# Nanobody swaps against a GrpB family protein from Mammaliicoccus

The binder covers a patch of a Mammaliicoccus GrpB family protein formed by two helical stretches and their neighbouring loops. Leucine and phenylalanine side chains lie there among several acidic residues.

Target sequence: MEVRLSDFDKDWRNMYLEECKIIKSILEDEVISFEHFGSTSIEGMKAKPVIDMMVIVKNIEKIDLFNDEFLSKGYDLAGEWGIKGRRLIRKGGINRTHHIHIYEQSNPER

Starting nanobody (VHH): DVQLQESGGGLVQAGGSLRLSCAASGSVDDLTHMGWWRQAPGKEREFVARISKRGSTFLADSVKGRFTISIDSAENTLALQMNRLKPEDTAVYYCFAMNDNVYWGQGTQVTVSS

Backbone model:
């Protein structure tokens, strides 16, 4: 698991960073912060190649006004998906690459 | 607080053009986005076009190439130029604007006859 695992970890970080740029280009000043989490954020850990990331925004209900732009960039919109006040968006279709969890800063469920 | 007033709707034949305007008044200096949504009878409100304070525009796929969104700086009004109109464009068109809040106009009817 030497070279392949290390290279895979670098790819996961780059995938996270590139996705941050795309989301920032859509939401602009609504974004407060990004966070990479889950097993793909831990160097050296063997994991499924799905990037878990958190996006903290000022007003979660405003995010719904950007749904068409997310769709145009290839995201799938899952709504709250069981967590009140969250918006879950996903990328990669059947070969999922990203789970993006969008929360308002004050949301206690995050 | 912001008030939005749409104008320019009406009846037009398919293939024709209309220009919608939206006048914003009140506390307009901190608006970050303005745009248009529309709602046909019995359907959900759908996105049409948006422009940001940085000049970035985004249009729904169904209107790309036919509609243009702009802000007229001399009049401080939002405009939607609608060309090559189709009967499926028939709807009430709502102006929206946002800062920390979201504001909606009362709507203007656009009817495209075949």
């Amino acid at each position: 698991m030497e070279v392949r695992l290390s290279d895979f970890d670098k790819d996961w970080r780059n995938m996270y960073l590139e996705e941050c740029k795309i989301i920032k280009s859509i939401l602009e000043d609504e974004v407060i912060s990004f966070e990479h989490f889950g097993s793909t954020s831990i160097e050296g850990m063997k994991a499924k190649p799905v990037i878990d990331m958190m996006v903290i925004v000022k007003n979660i209900e405003k995010i719904d006004l950007f749904n068409d732009e997310f769709l145009s960039k290839g995201y799938d919109l899952a709504g709250e998906w069981g967590i009140k006040g969250r918006r879950l968006i996903r990328k990669g279709g059947i070969n999922r690459t990203h789970h993006i969890h969008i929360y308002e800063q004050s949301n206690p469920e995050r | 607080d912001v008030q939005l007033q749409e104008s320019g709707g009406g009846l037009v034949q398919a293939g024709g053009s209309l220009r919608l305007s939206c006048a914003a008044s009140g506390s307009v200096d901190d608006l970050t986005h303005m745009g248009w949504w529309r709602q046909a009878p019995g359907k959900e409100r759908e996105f049409v076009a948006r422009i940001s304070k940085r000049g970035s525009t985004f249009l729904a796929d169904s209107v790309k190439g036919r509609f243009t969104i702009s802000i007229d700086s001399a009049e401080n009004t939002l405009a939607l130029q609608m060309n090559r109109l189709k009967p499926e464009d028939t709807a009430v068109y709502y102006c929206f604007a946002m800062n920390d809040n979201v504001y909606w106009g009362q709507g203007t009817q656009v009817t495209v006859s075949s």

All structures are predicted, and each outcome reflects a computed assessment of the interface, not a measurement. Residues are numbered sequentially along each chain, not by an antibody scheme.

At the start, the binder's W37, M98, V102 and W104 gather around target L65, while binder H33, R50 and M98 touch target F66. Binder F47 rests on target D68, and CDR2 reaches both target E69 and the loop carrying E28 and D29. Each variant is compared with the working design, the best one so far.

## R54H and M98V

With R54H in CDR2 and M98V in CDR3, the variant ranks worse. Binder R54 forms a salt bridge with target D29, and M98 packs against target K62, L65 and F66. The variant cannot be placed reliably, so its contacts are unknown. Histidine is mostly neutral and valine has less reach than methionine, so either could be responsible. Neither is kept.

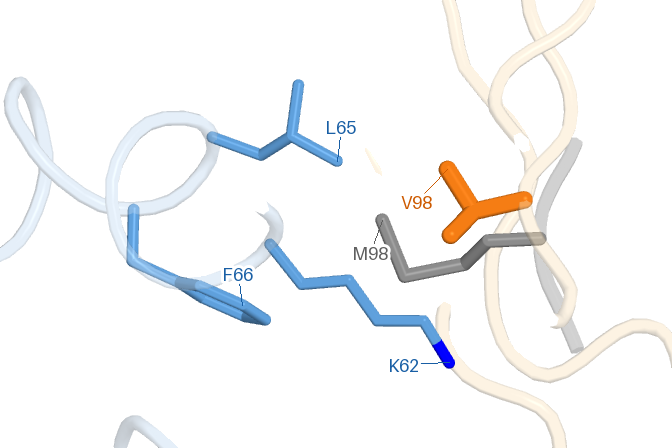
M98V is shown beside target K62, L65 and F66, with the old side chain gray, the new one orange and target residues blue. Only one of the repeated predictions is pictured each time, with dashes for its possible hydrogen bonds; a bond that most other predictions lack is treated as absent in the text.

## K53M

Swapping CDR2 K53 for methionine leaves predicted binding essentially unchanged. The lysine only grazes target D29, and methionine finds no lasting contact, although binder S56 gains a hydrogen bond to target E28. The charge seems to contribute little at this stage. K53 stays.

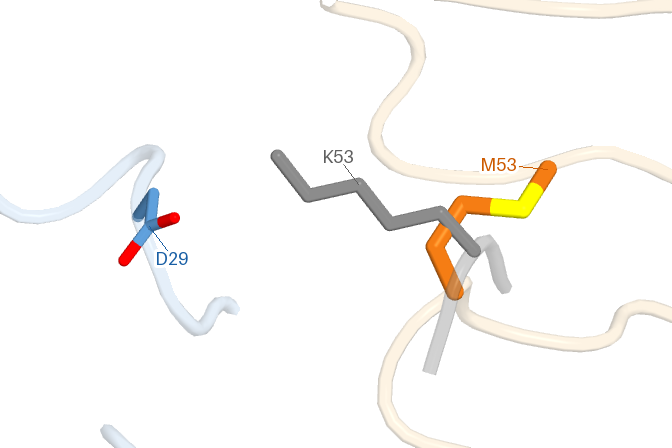
K53M is shown with target D29.

## S52P

The CDR2 swap S52P ranks lower. Serine only brushes target E28, yet with proline no dependable pose emerges. Proline removes the hydroxyl and constrains the backbone, which may disturb the loop. The swap is dropped.

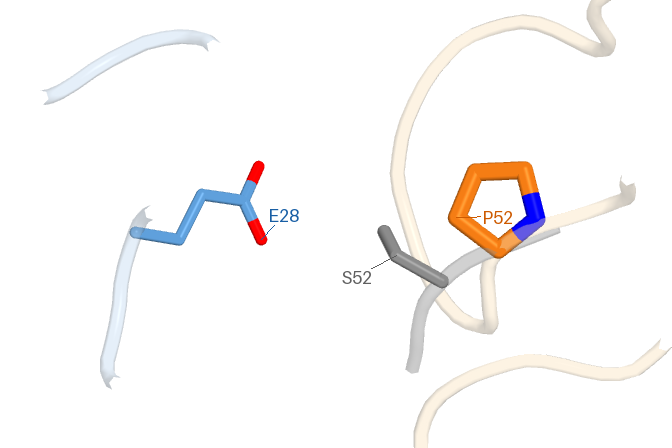
S52P is shown with target E28.

## R54Y

Predicted binding improves with R54Y in CDR2. The arginine's salt bridge to target D29 gives way to a hydrogen bond with the same residue, and the tyrosine packs against E28 and D29. A broad ring with a polar tip may suit this loop better than a flexible positive charge. Y54 enters the working design.

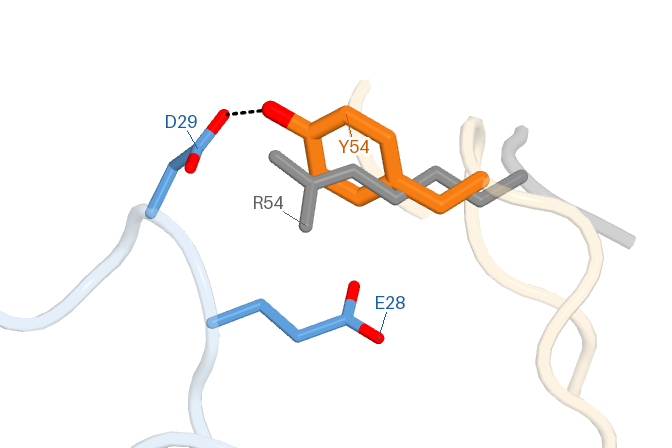
R54Y is shown with target E28 and D29.

## F58K

F58K, at the end of CDR2, ranks far worse. Phenylalanine lies against target D68, E69 and S72, whereas the lysine variant has no credible placement. A positive charge might seem a match for these acids, but the ring's flat packing surface is probably more useful. F58 remains.

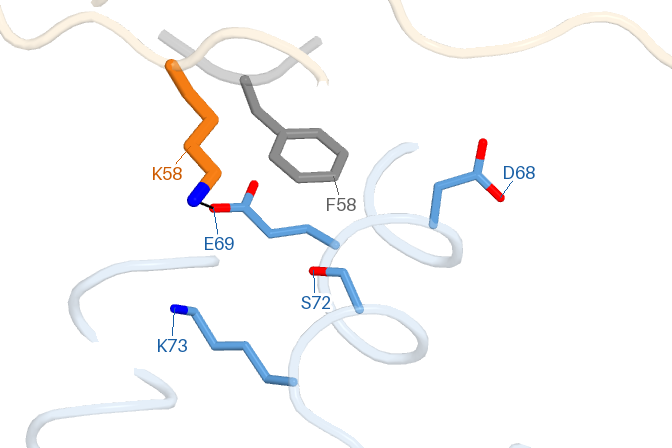
F58K is shown with target D68, E69, S72 and K73.

## S52Y

Tyrosine in place of CDR2 S52 sharply reduces predicted binding. In the working design, this serine now hydrogen-bonds to target E28. The variant gives no trustworthy pose. Tyrosine also has a hydroxyl, but holds it much farther out on a ring that may not fit. Serine is retained.

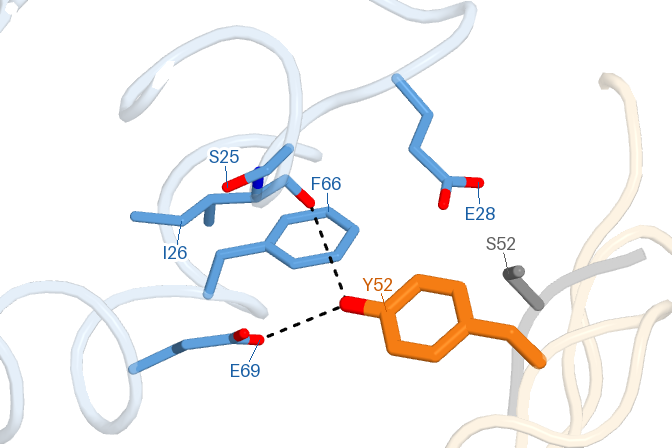
S52Y is shown with target S25, I26, E28, F66 and E69.

## N101T

The CDR3 variant N101T ranks about level with the working design. Neither asparagine nor threonine makes a sustained contact with the target, which fits the lack of effect. N101 is left in place.

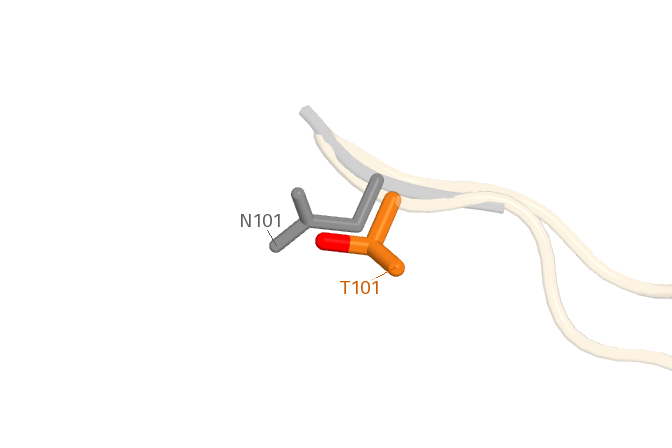
N101T is shown with no target residue near enough to draw.

## S52G

Trimming CDR2 S52 to glycine ranks worse. Its hydrogen bond to target E28 fades to a faint touch, and binder Y54 stops packing on E28. Binder S56 picks up a hydrogen bond to that glutamate, apparently without making up the loss. Since removing the side chain also hurts, bulk alone cannot explain this position, and the serine hydroxyl itself likely helps. Glycine is not adopted.

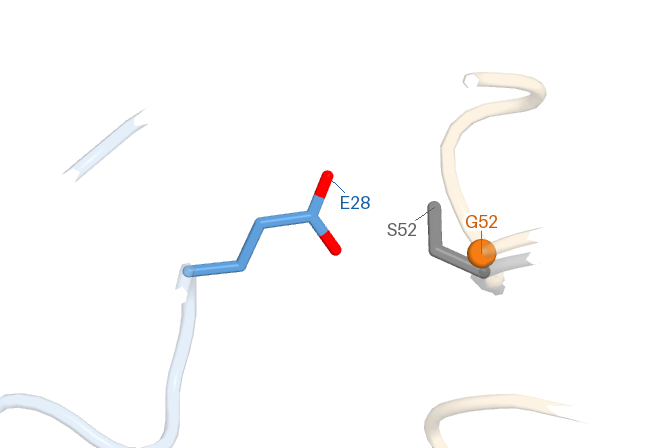
S52G is shown with target E28.

## H33V and R50Y

Pairing H33V in CDR1 with R50Y in CDR2 ranks much lower. Binder H33 packs on target F66. R50 also touches F66, while hydrogen-bonding to the L65 backbone and forming a salt bridge with E69. The variant's pose is too uncertain to read. Tyrosine cannot supply that salt bridge and valine offers less surface than histidine, but their effects cannot be separated. Both are discarded.

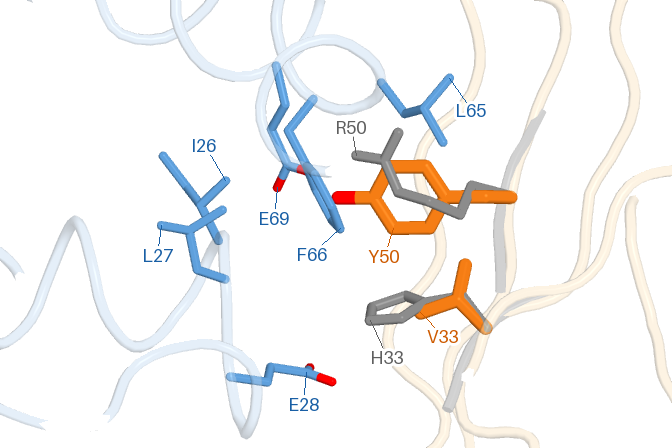
H33V and R50Y are laid onto the earlier design's pose, with target I26, L27, E28, L65, F66 and E69.

## S56N and N99L

Together, S56N in CDR2 and N99L in CDR3 rank higher. Binder S56 scarcely reaches target E28, while the longer asparagine hydrogen-bonds to it. Position 99 keeps its hydrogen bond to target K62, which uses the binder's backbone and so needs no particular side chain. The new E28 bond is a plausible source of the gain, though neither swap is tested alone. Both are carried forward.

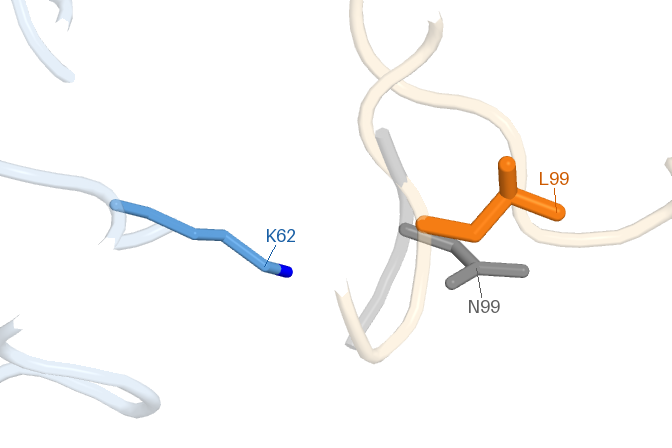
N99L is shown with target K62.

## N56E

Predicted binding falls steeply with N56E in CDR2. The asparagine's hydrogen bond to target E28 is lost, leaving only marginal contact. An amide can donate a hydrogen bond to a carboxylate, whereas a charged glutamate cannot and probably repels it. N56 stays.

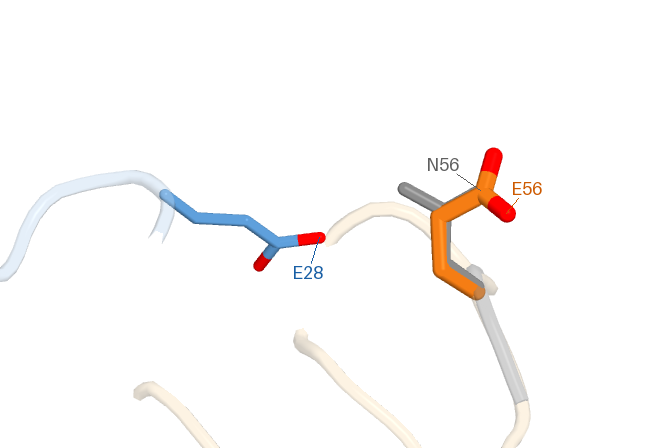
N56E is shown with target E28.

## R50Y and S52G

The CDR2 pair R50Y and S52G ranks far lower. It removes the arginine that engages target L65, F66 and E69 and the serine that bonds to E28, and no convincing pose results. S52G alone was a smaller setback on an earlier design, which suggests, without proving, that losing R50 adds to the damage. The working design is unchanged.

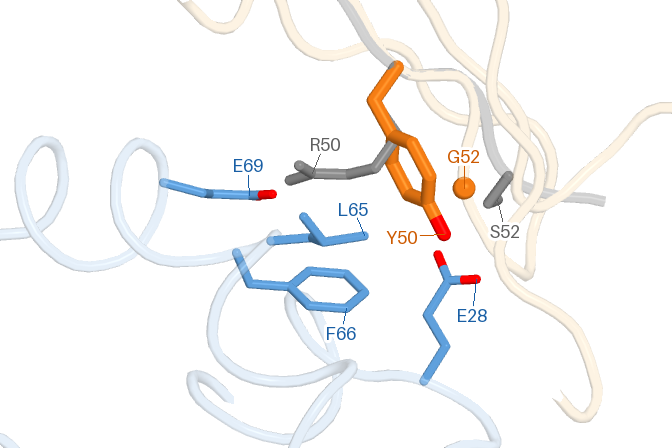
R50Y and S52G are laid onto the earlier design's pose, with target E28, L65, F66 and E69.

## Y54R and N56S

Restoring two starting CDR2 residues with Y54R and N56S ranks much worse. R54 packs on target E28 and regains the D29 salt bridge, replacing the tyrosine's packing and hydrogen bond at D29. S56 loses the asparagine's bond to E28. Binder L99 is still present, so it does not sustain the ranking by itself, and the neutral CDR2 pair seems to suit this loop better. Y54 and N56 are kept.

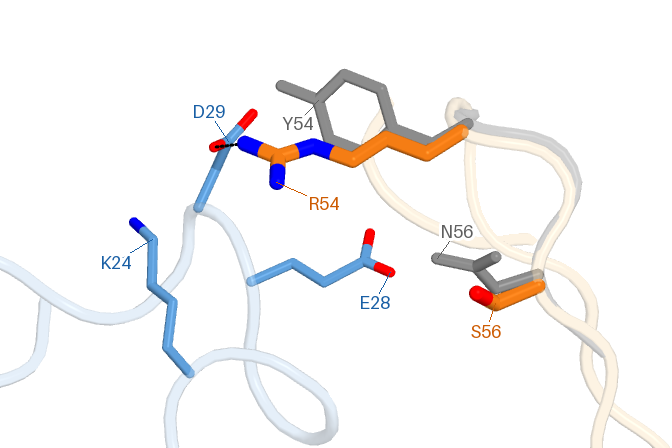
Y54R and N56S are shown with target K24, E28 and D29.

## S52D and Y54R

Combining S52D with Y54R in CDR2 greatly reduces predicted binding. Binder S52 bonds to target E28, and Y54 engages E28 and D29, but the variant has no reliable pose to compare. Aspartate may repel E28, and arginine has already ranked below tyrosine at 54, so both could contribute. Neither goes forward.

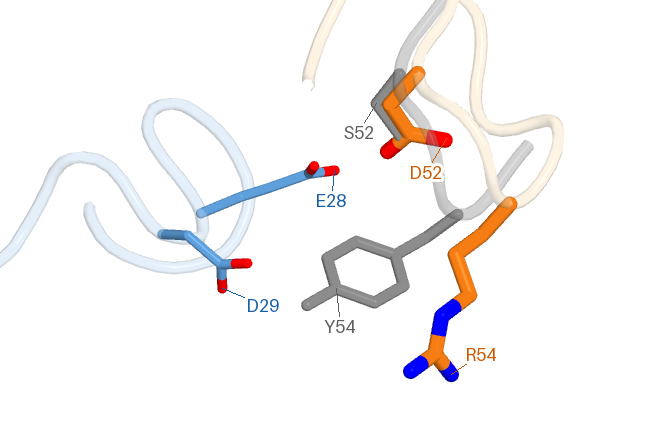
S52D and Y54R are laid onto the earlier design's pose, with target E28 and D29.

## H33F

The CDR1 swap H33F ranks better. Histidine packs only on target F66, while phenylalanine also reaches L27 and E28. Elsewhere, binder T32 gains a hydrogen bond to target E30 and W104 recovers its starting contact with L65, though Y54 stops packing on E28. The larger, nonpolar ring probably fills the space between the target's two helical stretches more fully. F33 joins the working design.

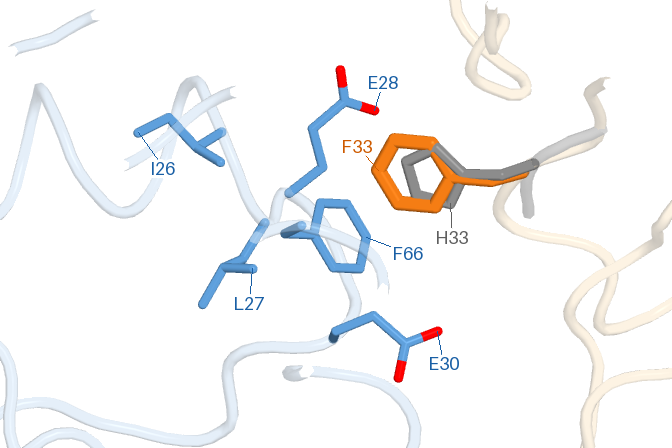
H33F is shown with target I26, L27, E28, E30 and F66.

## F58Y

With F58Y in CDR2, the ranking barely moves. The ring still packs on target D68 and E69, the contact with S72 becomes a hydrogen bond, and binder F33 now touches target E30. These additions bring no clear benefit. Set beside F58K, this suggests that the ring matters more than a polar tip. F58 is retained.

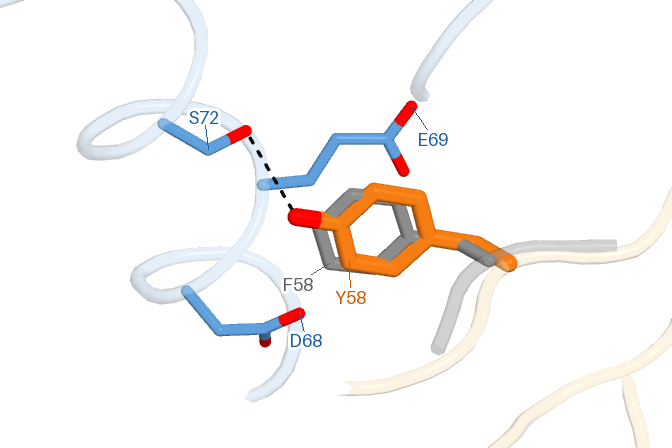
F58Y is shown with target D68, E69 and S72.

## S52H and D100Y

S52H in CDR2 with D100Y in CDR3 ranks far worse. Binder S52 hydrogen-bonds to target E28, while D100 only skims target N59 and K62. The variant cannot be positioned with confidence. Histidine may crowd position 52, as tyrosine seemed to, but a cost from D100Y cannot be excluded. Both swaps are dropped.

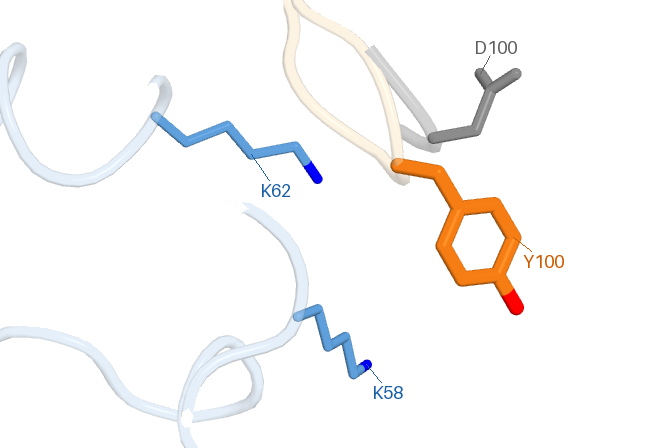
S52H and D100Y are laid onto the earlier design's pose, with target K58 and K62.

## The resulting design

The best design carries H33F, R54Y, S56N and N99L. It ranks far better than the start, and its predicted interface is moderately confident.

Final nanobody: DVQLQESGGGLVQAGGSLRLSCAASGSVDDLTFMGWWRQAPGKEREFVARISKYGNTFLADSVKGRFTISIDSAENTLALQMNRLKPEDTAVYYCFAMLDNVYWGQGTQVTVSS

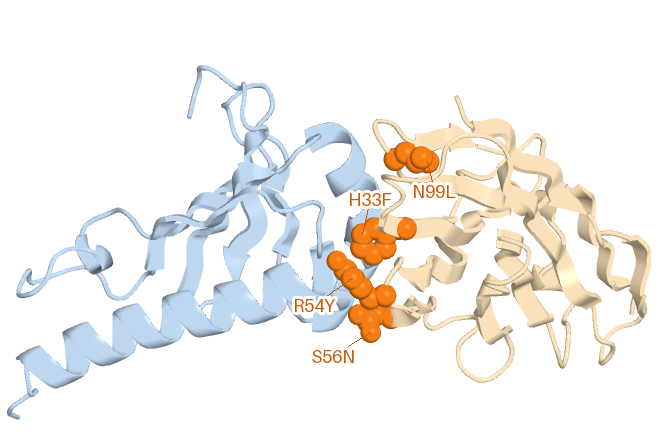
The whole final complex is shown with the target pale blue, the binder pale orange and the side chains that differ from the start as orange spheres.

## What this target wants from a binder

The predictions favor nonpolar cover over target L27, L65 and F66. Phenylalanine at binder position 33 links L27 to F66, while W37, M98, V102 and W104 surround L65. Along the same helix, an aromatic ring at 58, either phenylalanine or tyrosine, suits D68, E69 and S72. R50 joins packing to polar bonds and looks worth keeping, although it and M98 are changed only in paired swaps.

At the acidic loop, the models favor neutral hydrogen-bond donors of the right length: serine at 52 and asparagine at 56 for target E28, and tyrosine at 54 for D29. Binder T32 adds a bond to target E30. K53 forms a salt bridge with D29 in the final model, though replacing it earlier made little difference. Position 99 bonds to target K62 through its backbone, and position 101 tolerates threonine.

The predictions argue against glutamate at 56, lysine at 58, and proline, glycine or a bulky ring at 52. Although the patch is acidic, opposite charge alone is a poor guide: at both 54 and 58, an aromatic side chain ranks above the positively charged one.